# Designing a minibinder against a bacterial DUF4180 domain-containing protein

A helical glutamate, flanked by alanine and leucine, stands out at this site on the target, a bacterial DUF4180 domain-containing protein. The starting binder, 72 residues long, meets it with both a lysine and an arginine.

Target sequence: MADVMEERAGVHVLVCDADGPEVSTVQDALDLIGASYGGELVALPVSRLDARFFKLSSGFAGDVMQKFVNYHVKLAIIGDISEHLESSSALRALVRESNRAKHVWFLPDLPALDARLSA

Starting binder: QEEEEEELIKELKKELLEIFKEQTKGVKDEDEIVVLGIKIKRDFQRKNPDKISEDILFSIFREVLFEFLRSQ

The two are predicted to dock like this:
């Protein structure tokens, strides 16, 4: 029903509700960063993201990711993105590289996030 | 220390953008551009393992890539 601050694996995470408002502008991303005040990571369901996020040439993913980096808030995008990955080899490569880094992750579910945070 | 790291980041961003532009000259396919960009990042990392942290290098790469994609 609402986005909730939770402690997961020792990390304070804003767990965003799948039925919450769409993140379709950079200001929407900034609002989530602000709502995560006191926390370290935002777990955002794929259903909350404007589909432009997965069209790399739109620039939306770059803009959103850069805001999270600039404000020192990690981002975990939670959900099934297999359809996007099937249609774009560029996206597959970028997601693989992003998951090797430490700031923005694409994970299937919250247990996968917990496992990543525990590592 | 911070001024030196900031200048290094500026130089690396400029260097990566120049390499990116050169290696993507004439390339219009978004998928190919992204794959080339990842290869450029990995090659740079391999040749310069102690020059900058992997996280900072990935952040520079991401910024350069998306700036380039928007300019297409």
């Amino acid at each position: 029903m609402a986005d909730v601050m939770e402690e997961r694996a020792g990390v304070h995470v804003l767990v965003c509700d799948a039925d919450g408002p769409e993140v379709s502008t950079v200001q929407d991303a900034l609002d989530l960063i602000g709502a995560s005040y006191g926390g370290e990571l935002v777990a955002l369901p794929v259903s909350r993201l404007d589909a432009r996020f997965f069209k790399l040439s739109s620039g939306f993913a770059g803009d959103v990711m850069q805001k999270f980096v600039n404000y020192h808030v990690k981002l975990a995008i939670i959900g099934d993105i297999s359809e996007h990955l099937e249609s774009s080899s560029a996206l597959r490569a970028l997601v693989r590289e992003s998951n090797r880094a430490k700031h923005v992750w694409f994970l299937p579910d919250l247990p996968a996030l917990d496992a990543r945070l525990s590592a | 220390q911070e001024e030196e790291e900031e200048e290094l980041i500026k130089e690396l961003k400029k260097e990566l953008l120049e390499i990116f532009k050169e290696q993507t000259k004439g390339v219009k396919d978004e998928d190919e551009i992204v794959v080339l960009g990842i290869k450029i990042k990995r090659d740079f990392q391999r040749k310069n393992p102690d020059k900058i942290s992997e996280d900072i290098l990935f952040s520079i790469f991401r910024e350069v890539l998306f700036e380039f994609l928007r300019s297409q």

All structures here, and all verdicts on whether a swap helps, harms or preserves binding, are computed rather than measured.

The binder faces the target with its second and third helices. Each candidate is made from the best design so far, the incumbent, and compared with it; swaps carry forward only when the candidate takes its place. Target residues are labelled as such, and all others belong to the binder.

## 1. p.Arg62Asn/p.Phe66Ile

On helix 3, Arg62 rests against target Met65, and Phe66 against target Leu56, Ala61, Gly62 and Leu94. Predicted binding is weaker, and no reliable arrangement of the complex emerges. Both replacements are smaller, so either may sacrifice useful packing.

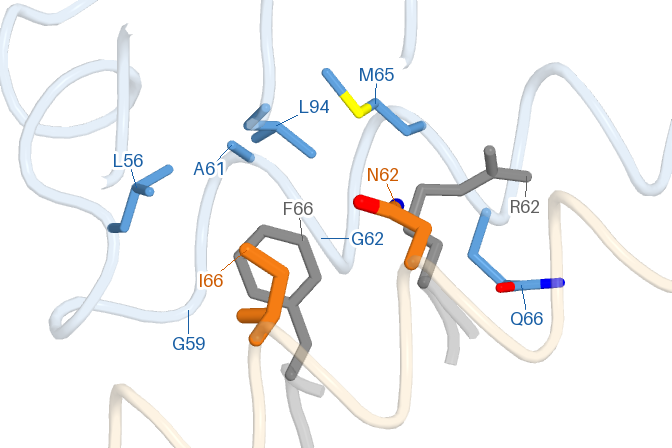
The swaps p.Arg62Asn/p.Phe66Ile near target Leu56, Met65 and Leu94, with old side chains gray, new ones orange and target residues blue. Throughout, dashed lines are the polar contacts of just the one model drawn; the description keeps to bonds found in a majority of the models.

## 2. p.Ile38Arg

Ile38, on helix 2, lies against target Ala93 and Glu97, the glutamate introduced above. The modelled interface deteriorates. Arginine keeps touching target Ala93 but trades the glutamate for target Arg96, whose positive charge probably repels it.

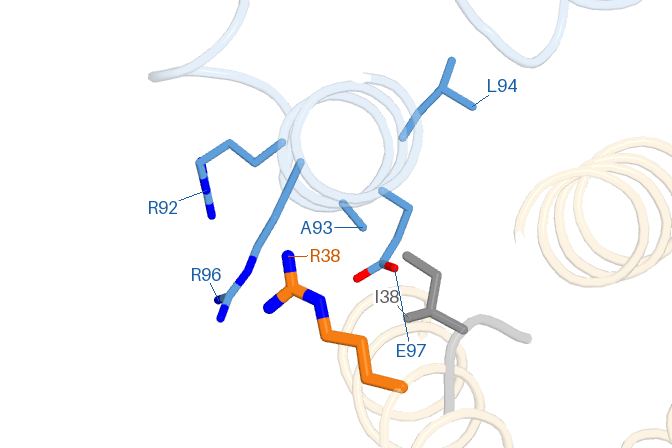
The swap p.Ile38Arg beside target Ala93, Arg96 and Glu97.

## 3. p.Asp31Ile/p.Asp55Ala

Asp31, on helix 2, hydrogen-bonds to target Ser89 and touches target Ala90; Asp55, on helix 3, meets target Lys102. Predicted affinity is far lower, with the binder's placement uncertain. Two acidic groups become nonpolar together, so their costs cannot be separated.

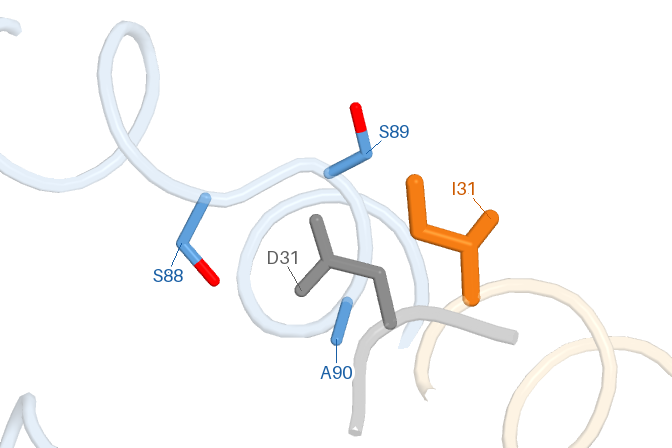
The swap p.Asp31Ile beside target Ser88, Ser89 and Ala90.

## 4. p.Glu30Met/p.Asp31Lys

Glu30 hydrogen-bonds to the backbone of target Ser57, and its neighbour Asp31 to target Ser89. This candidate is inferior by the score. The new side chains still touch those serines, but both hydrogen bonds vanish, a plausible cause. Leu69 also loses target Leu56.

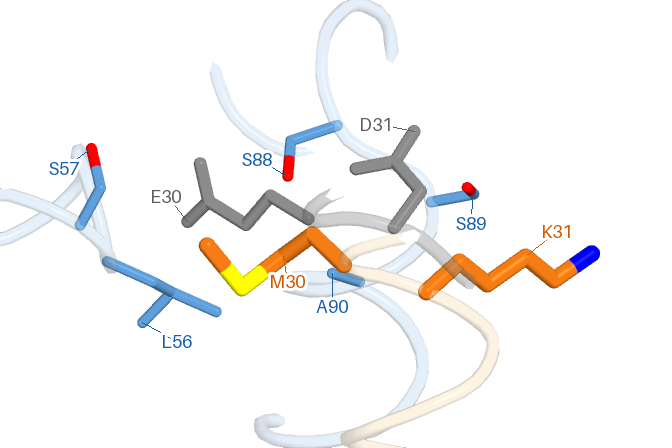
The swaps p.Glu30Met/p.Asp31Lys near target Ser57, Ser89 and Ala90.

## 5. p.Asp31Leu/p.Phe66Leu

Leucines replace Asp31, bonded to target Ser89, and Phe66, nestled by target Leu56 and Leu94. Predicted binding is much weaker, and the complex cannot be modelled reliably. A bulky hydrophobe at 31, the missing ring at 66, or both could be responsible.

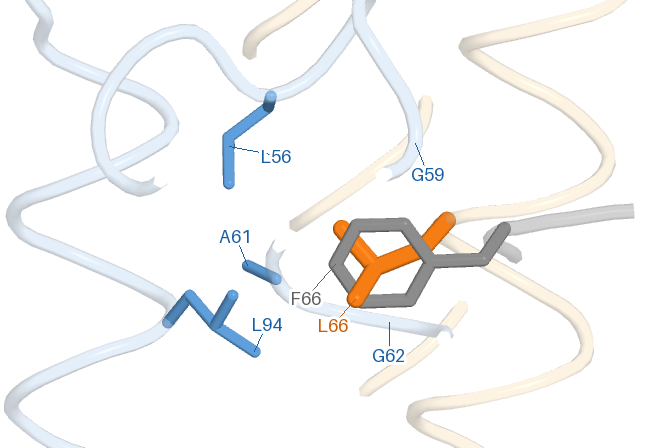
The swap p.Phe66Leu among target Leu56, Ala61 and Leu94.

## 6. p.Lys41Leu/p.Phe61Ile

Lys41, on helix 2, forms a salt bridge with target Glu97 while lying near target Arg100; Phe61, on helix 3, grazes target Leu94. Predicted affinity is lower. Neither replacement holds a lasting contact. Losing the bridge may outweigh any relief from repulsion, though Phe61 could matter too.

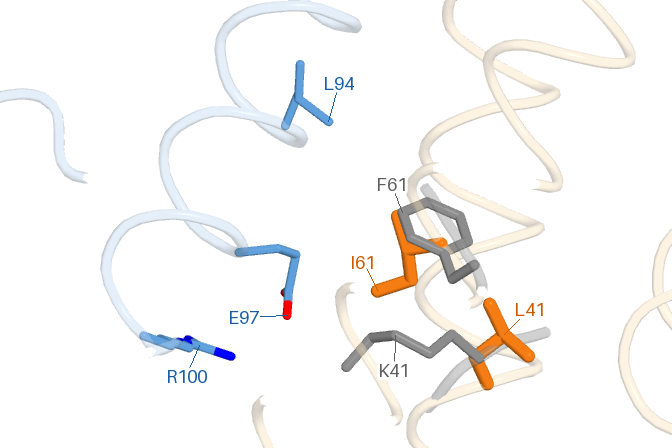
The swaps p.Lys41Leu/p.Phe61Ile near target Leu94, Glu97 and Arg100.

## 7. p.Ile52Val/p.Arg62Phe

Ile52 occupies a loop without a regular target partner, while Arg62 touches target Met65. Predicted binding is about the same, so the incumbent stays. Phe62 reaches target Met65 and Leu94, while Leu69 loses target Leu56. Position 62 apparently does not require a charge.

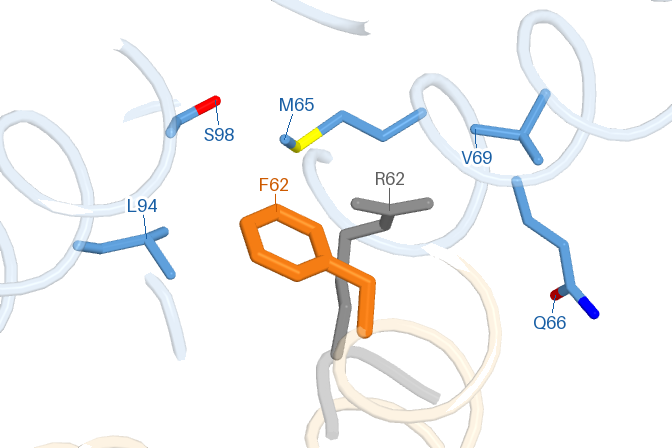
The swap p.Arg62Phe beside target Met65 and Leu94.

## 8. p.Arg42Phe

Arg42, on helix 2, supplies the other salt bridge to target Glu97. The modelled interface deteriorates sharply, leaving no dependable binding orientation. This lone swap suggests that the charge pair, which phenylalanine cannot form, is an anchor.

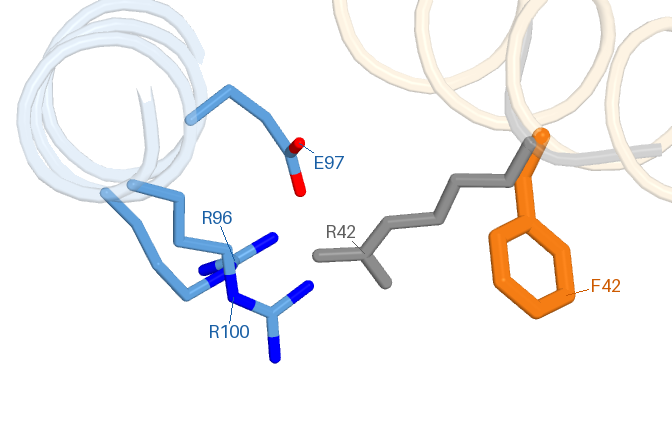
The swap p.Arg42Phe near target Arg96, Glu97 and Arg100.

## 9. p.Phe66Tyr

A hydroxyl is added to the ring lying against target Leu56, Ala61, Gly62 and Leu94. Predicted affinity is essentially unchanged, and the incumbent remains. Tyr66 keeps all but target Leu94, and Ser59 gains a hydrogen bond to target Gln66. The preserved ring probably explains the tolerance.

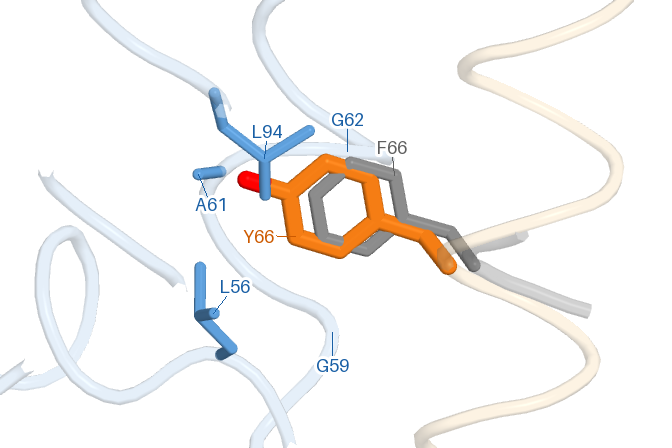
The swap p.Phe66Tyr among target Leu56, Ala61 and Gly62.

## 10. p.Val35Ala/p.Phe58Trp

Val35, on helix 2, has no persistent target contact; Phe58, on helix 3, covers target Leu94, Glu97, Ser98 and Ala101. The modelled interface improves, and both swaps carry forward. Trp58 has the same partners and may cover them more fully, although Ala35 could contribute from within the binder.

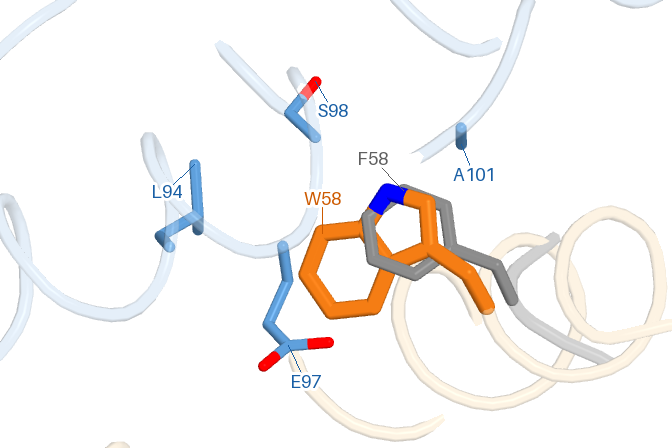
The swap p.Phe58Trp against target Leu94, Glu97, Ser98 and Ala101.

## 11. p.Trp58Asn/p.Arg70Thr

Trp58 spans the patch around target Ser98. Farther along helix 3, Arg70 bonds to the backbone of target Gly59 and pairs with target Asp63. The candidate is far inferior by the score and has no trustworthy placement. Both short replacements probably fail to reach the former partners.

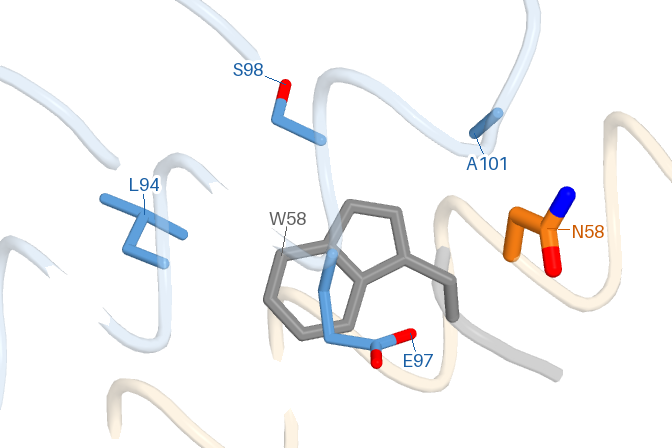
The swap p.Trp58Asn near target Glu97, Ser98 and Ala101.

## 12. p.Glu2Arg/p.Leu36Lys

Neither Glu2, on helix 1, nor Leu36, on helix 2, consistently touches the target. Predicted binding is stronger, making this the incumbent. The replacements also stay off the interface, so contacts do not explain the gain.

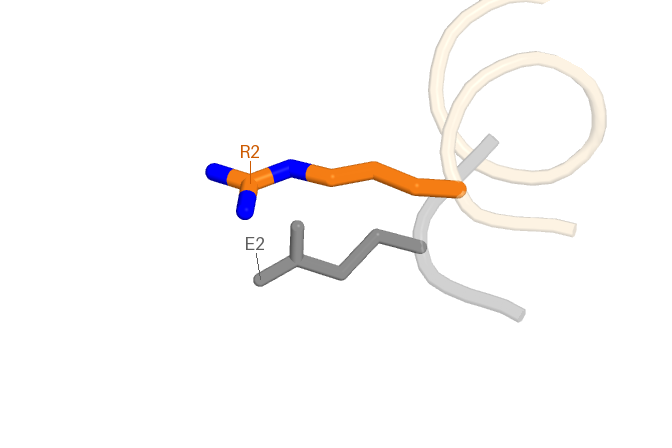
The swap p.Glu2Arg, with no target residue near enough to draw.

## 13. p.Asp55Leu

Asp55 sits against Lys102 in a target loop. With leucine, predicted affinity is much lower. Leu55 touches target His103 instead, and Trp58 loses target Ala101. A negative charge near that lysine seems valuable.

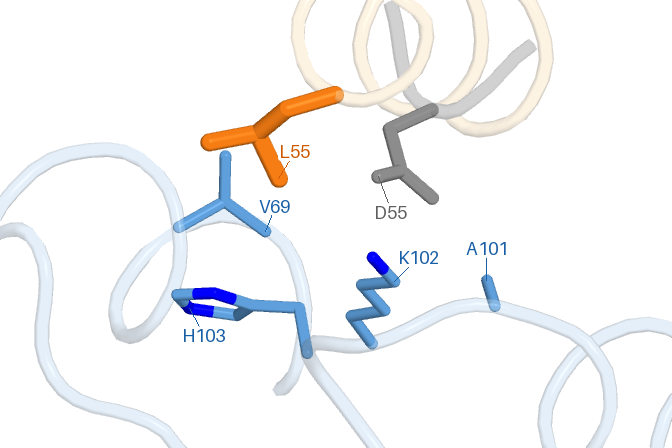
The swap p.Asp55Leu near target Ala101, Lys102 and His103.

## 14. p.Asp55Val

The same aspartate beside target Lys102 now becomes the more compact valine. The modelled interface deteriorates severely. Val55 also shifts to target His103. Two hydrophobes of different size faring alike points toward the lost carboxylate as the cause.

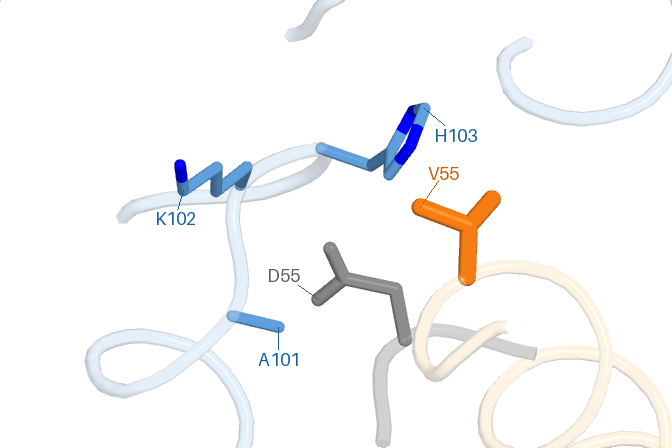
The swap p.Asp55Val beside target Lys102 and His103.

## 15. p.Lys41Arg/p.Trp58Leu

Lys41 pairs with target Glu97, while Trp58 lies over target Glu97, Ser98 and Ala101. Weaker predicted binding follows. Arg41 preserves the salt bridge, but Leu58 only brushes the surface, making the missing ring the likelier cause.

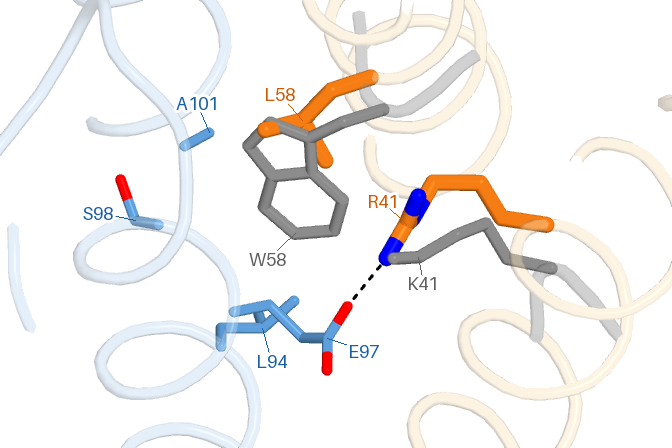
The swaps p.Lys41Arg/p.Trp58Leu around target Glu97, Ser98 and Ala101.

## 16. p.Arg62Ile

Arg62 leans on target Met65 without forming a salt bridge. The candidate is superior by the score and becomes the incumbent. Ile62 touches target Gly62 as well as Met65, and a compact hydrophobe plausibly suits this uncharged patch. Elsewhere, Glu54 gains a hydrogen bond to target His103, while Asp55 and Trp58 give up some packing.

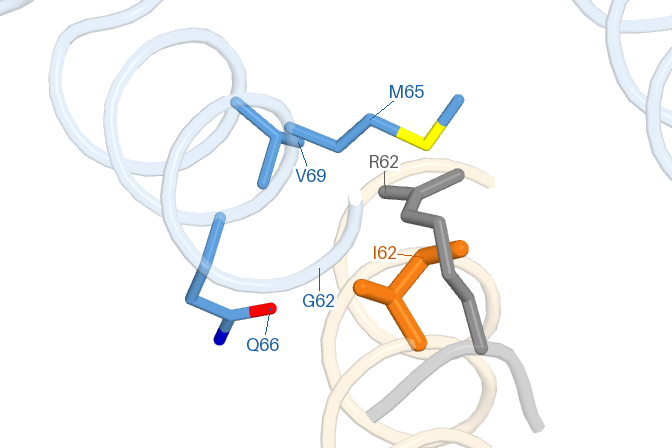
The swap p.Arg62Ile against target Gly62 and Met65.

## 17. p.Asp31Gly

Asp31 now hydrogen-bonds to both target Ser89 and the backbone of target Ala90. Predicted affinity is higher, and glycine is kept. Gly31 scarcely meets either residue, but Val34 gains contact with target Ala93 and Leu94. Removing the side chain may let helix 2 settle more snugly, repaying the lost bonds.

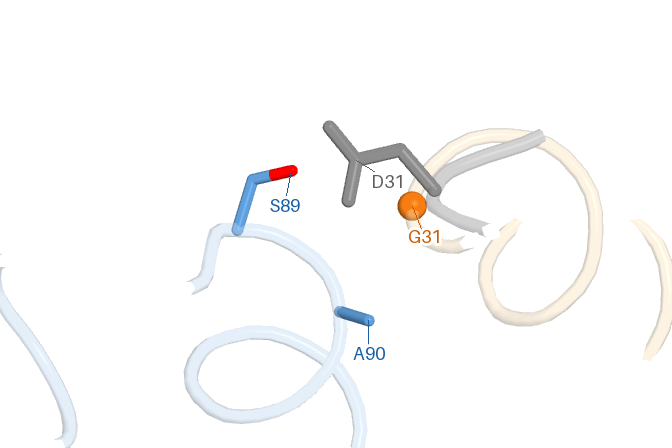
The swap p.Asp31Gly beside target Ser89 and Ala90.

## 18. p.Leu65Phe/p.Phe66Trp

On helix 3, Leu65 skims target Leu94, and Phe66 contacts target Leu56, Gly59, Ala61, Gly62 and Leu94. Predicted binding is far weaker. Phe65 finds no stable partner, Trp66 trades target Leu56 for Met65, and Ser59 loses hydrogen bonds to target Gln66 and Asn70. Enlarging adjacent residues may displace the helix.

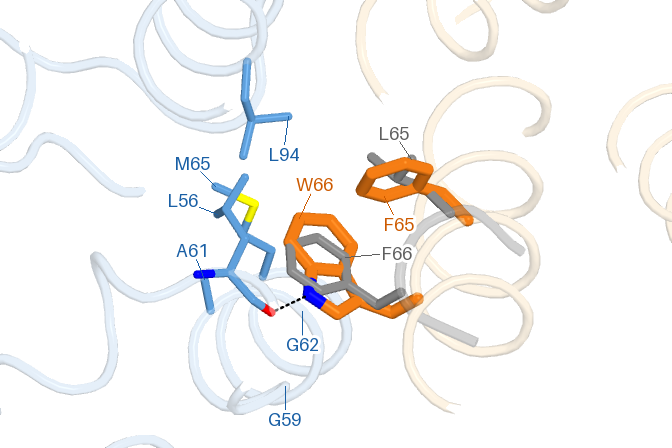
The swaps p.Leu65Phe/p.Phe66Trp near target Leu56, Met65 and Leu94.

## 19. p.Pro49Ala/p.Phe66Trp

Pro49 lies in a loop off the interface; Phe66 covers the patch around target Leu56 and Gly62. The candidate is about level by the score and is not adopted. Trp66 retains the old contacts, adds target Met65 and hydrogen-bonds to the backbone of target Leu56, while Lys41 loses packing against target Glu97. Tryptophan thus seems tolerable, implicating Phe65 or the combined bulk in candidate 18.

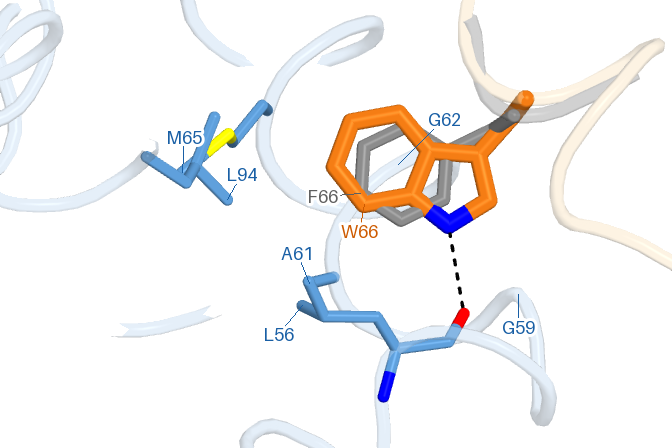
The swap p.Phe66Trp among target Leu56, Gly62 and Met65.

## The final design and what this target wants

Candidate 17 is the overall best, far superior to the start by the score. It carries p.Glu2Arg/p.Asp31Gly/p.Val35Ala/p.Leu36Lys/p.Phe58Trp/p.Arg62Ile, and its interface is predicted with confidence.

Final binder: QREEEEELIKELKKELLEIFKEQTKGVKDEGEIVAKGIKIKRDFQRKNPDKISEDILWSIFIEVLFEFLRSQ

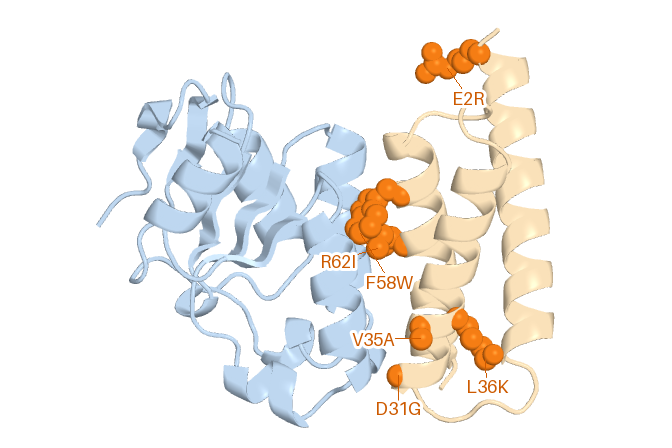
The whole final complex, with the target pale blue, the binder pale orange and side chains that differ from the start as orange spheres.

The predictions favor a hydrophobic stripe along helix 3. It has a large aromatic at 58 over target Ser98 and Ala101, isoleucine at 62 against target Gly62 and Met65, and an aromatic at 66 by target Leu56. Phenylalanine suffices at 66.

They also favor complementary charges around that stripe: Lys41 and Arg42 for target Glu97, Asp55 for target Lys102, and Arg70 for target Asp63, all salt bridges in the final model. Glu30 and Ser59 add hydrogen bonds. On helix 2, glycine is preferred at 31, with nonpolar Val34 and Ile38 against target Ala93.

The predictions argue against hydrophobes at 42 or 55 and arginine at 38. Less certainly, because the evidence comes from paired swaps, they discourage bulky residues at 31, removing the ring at 58 or 66, and enlarging 65 and 66 together.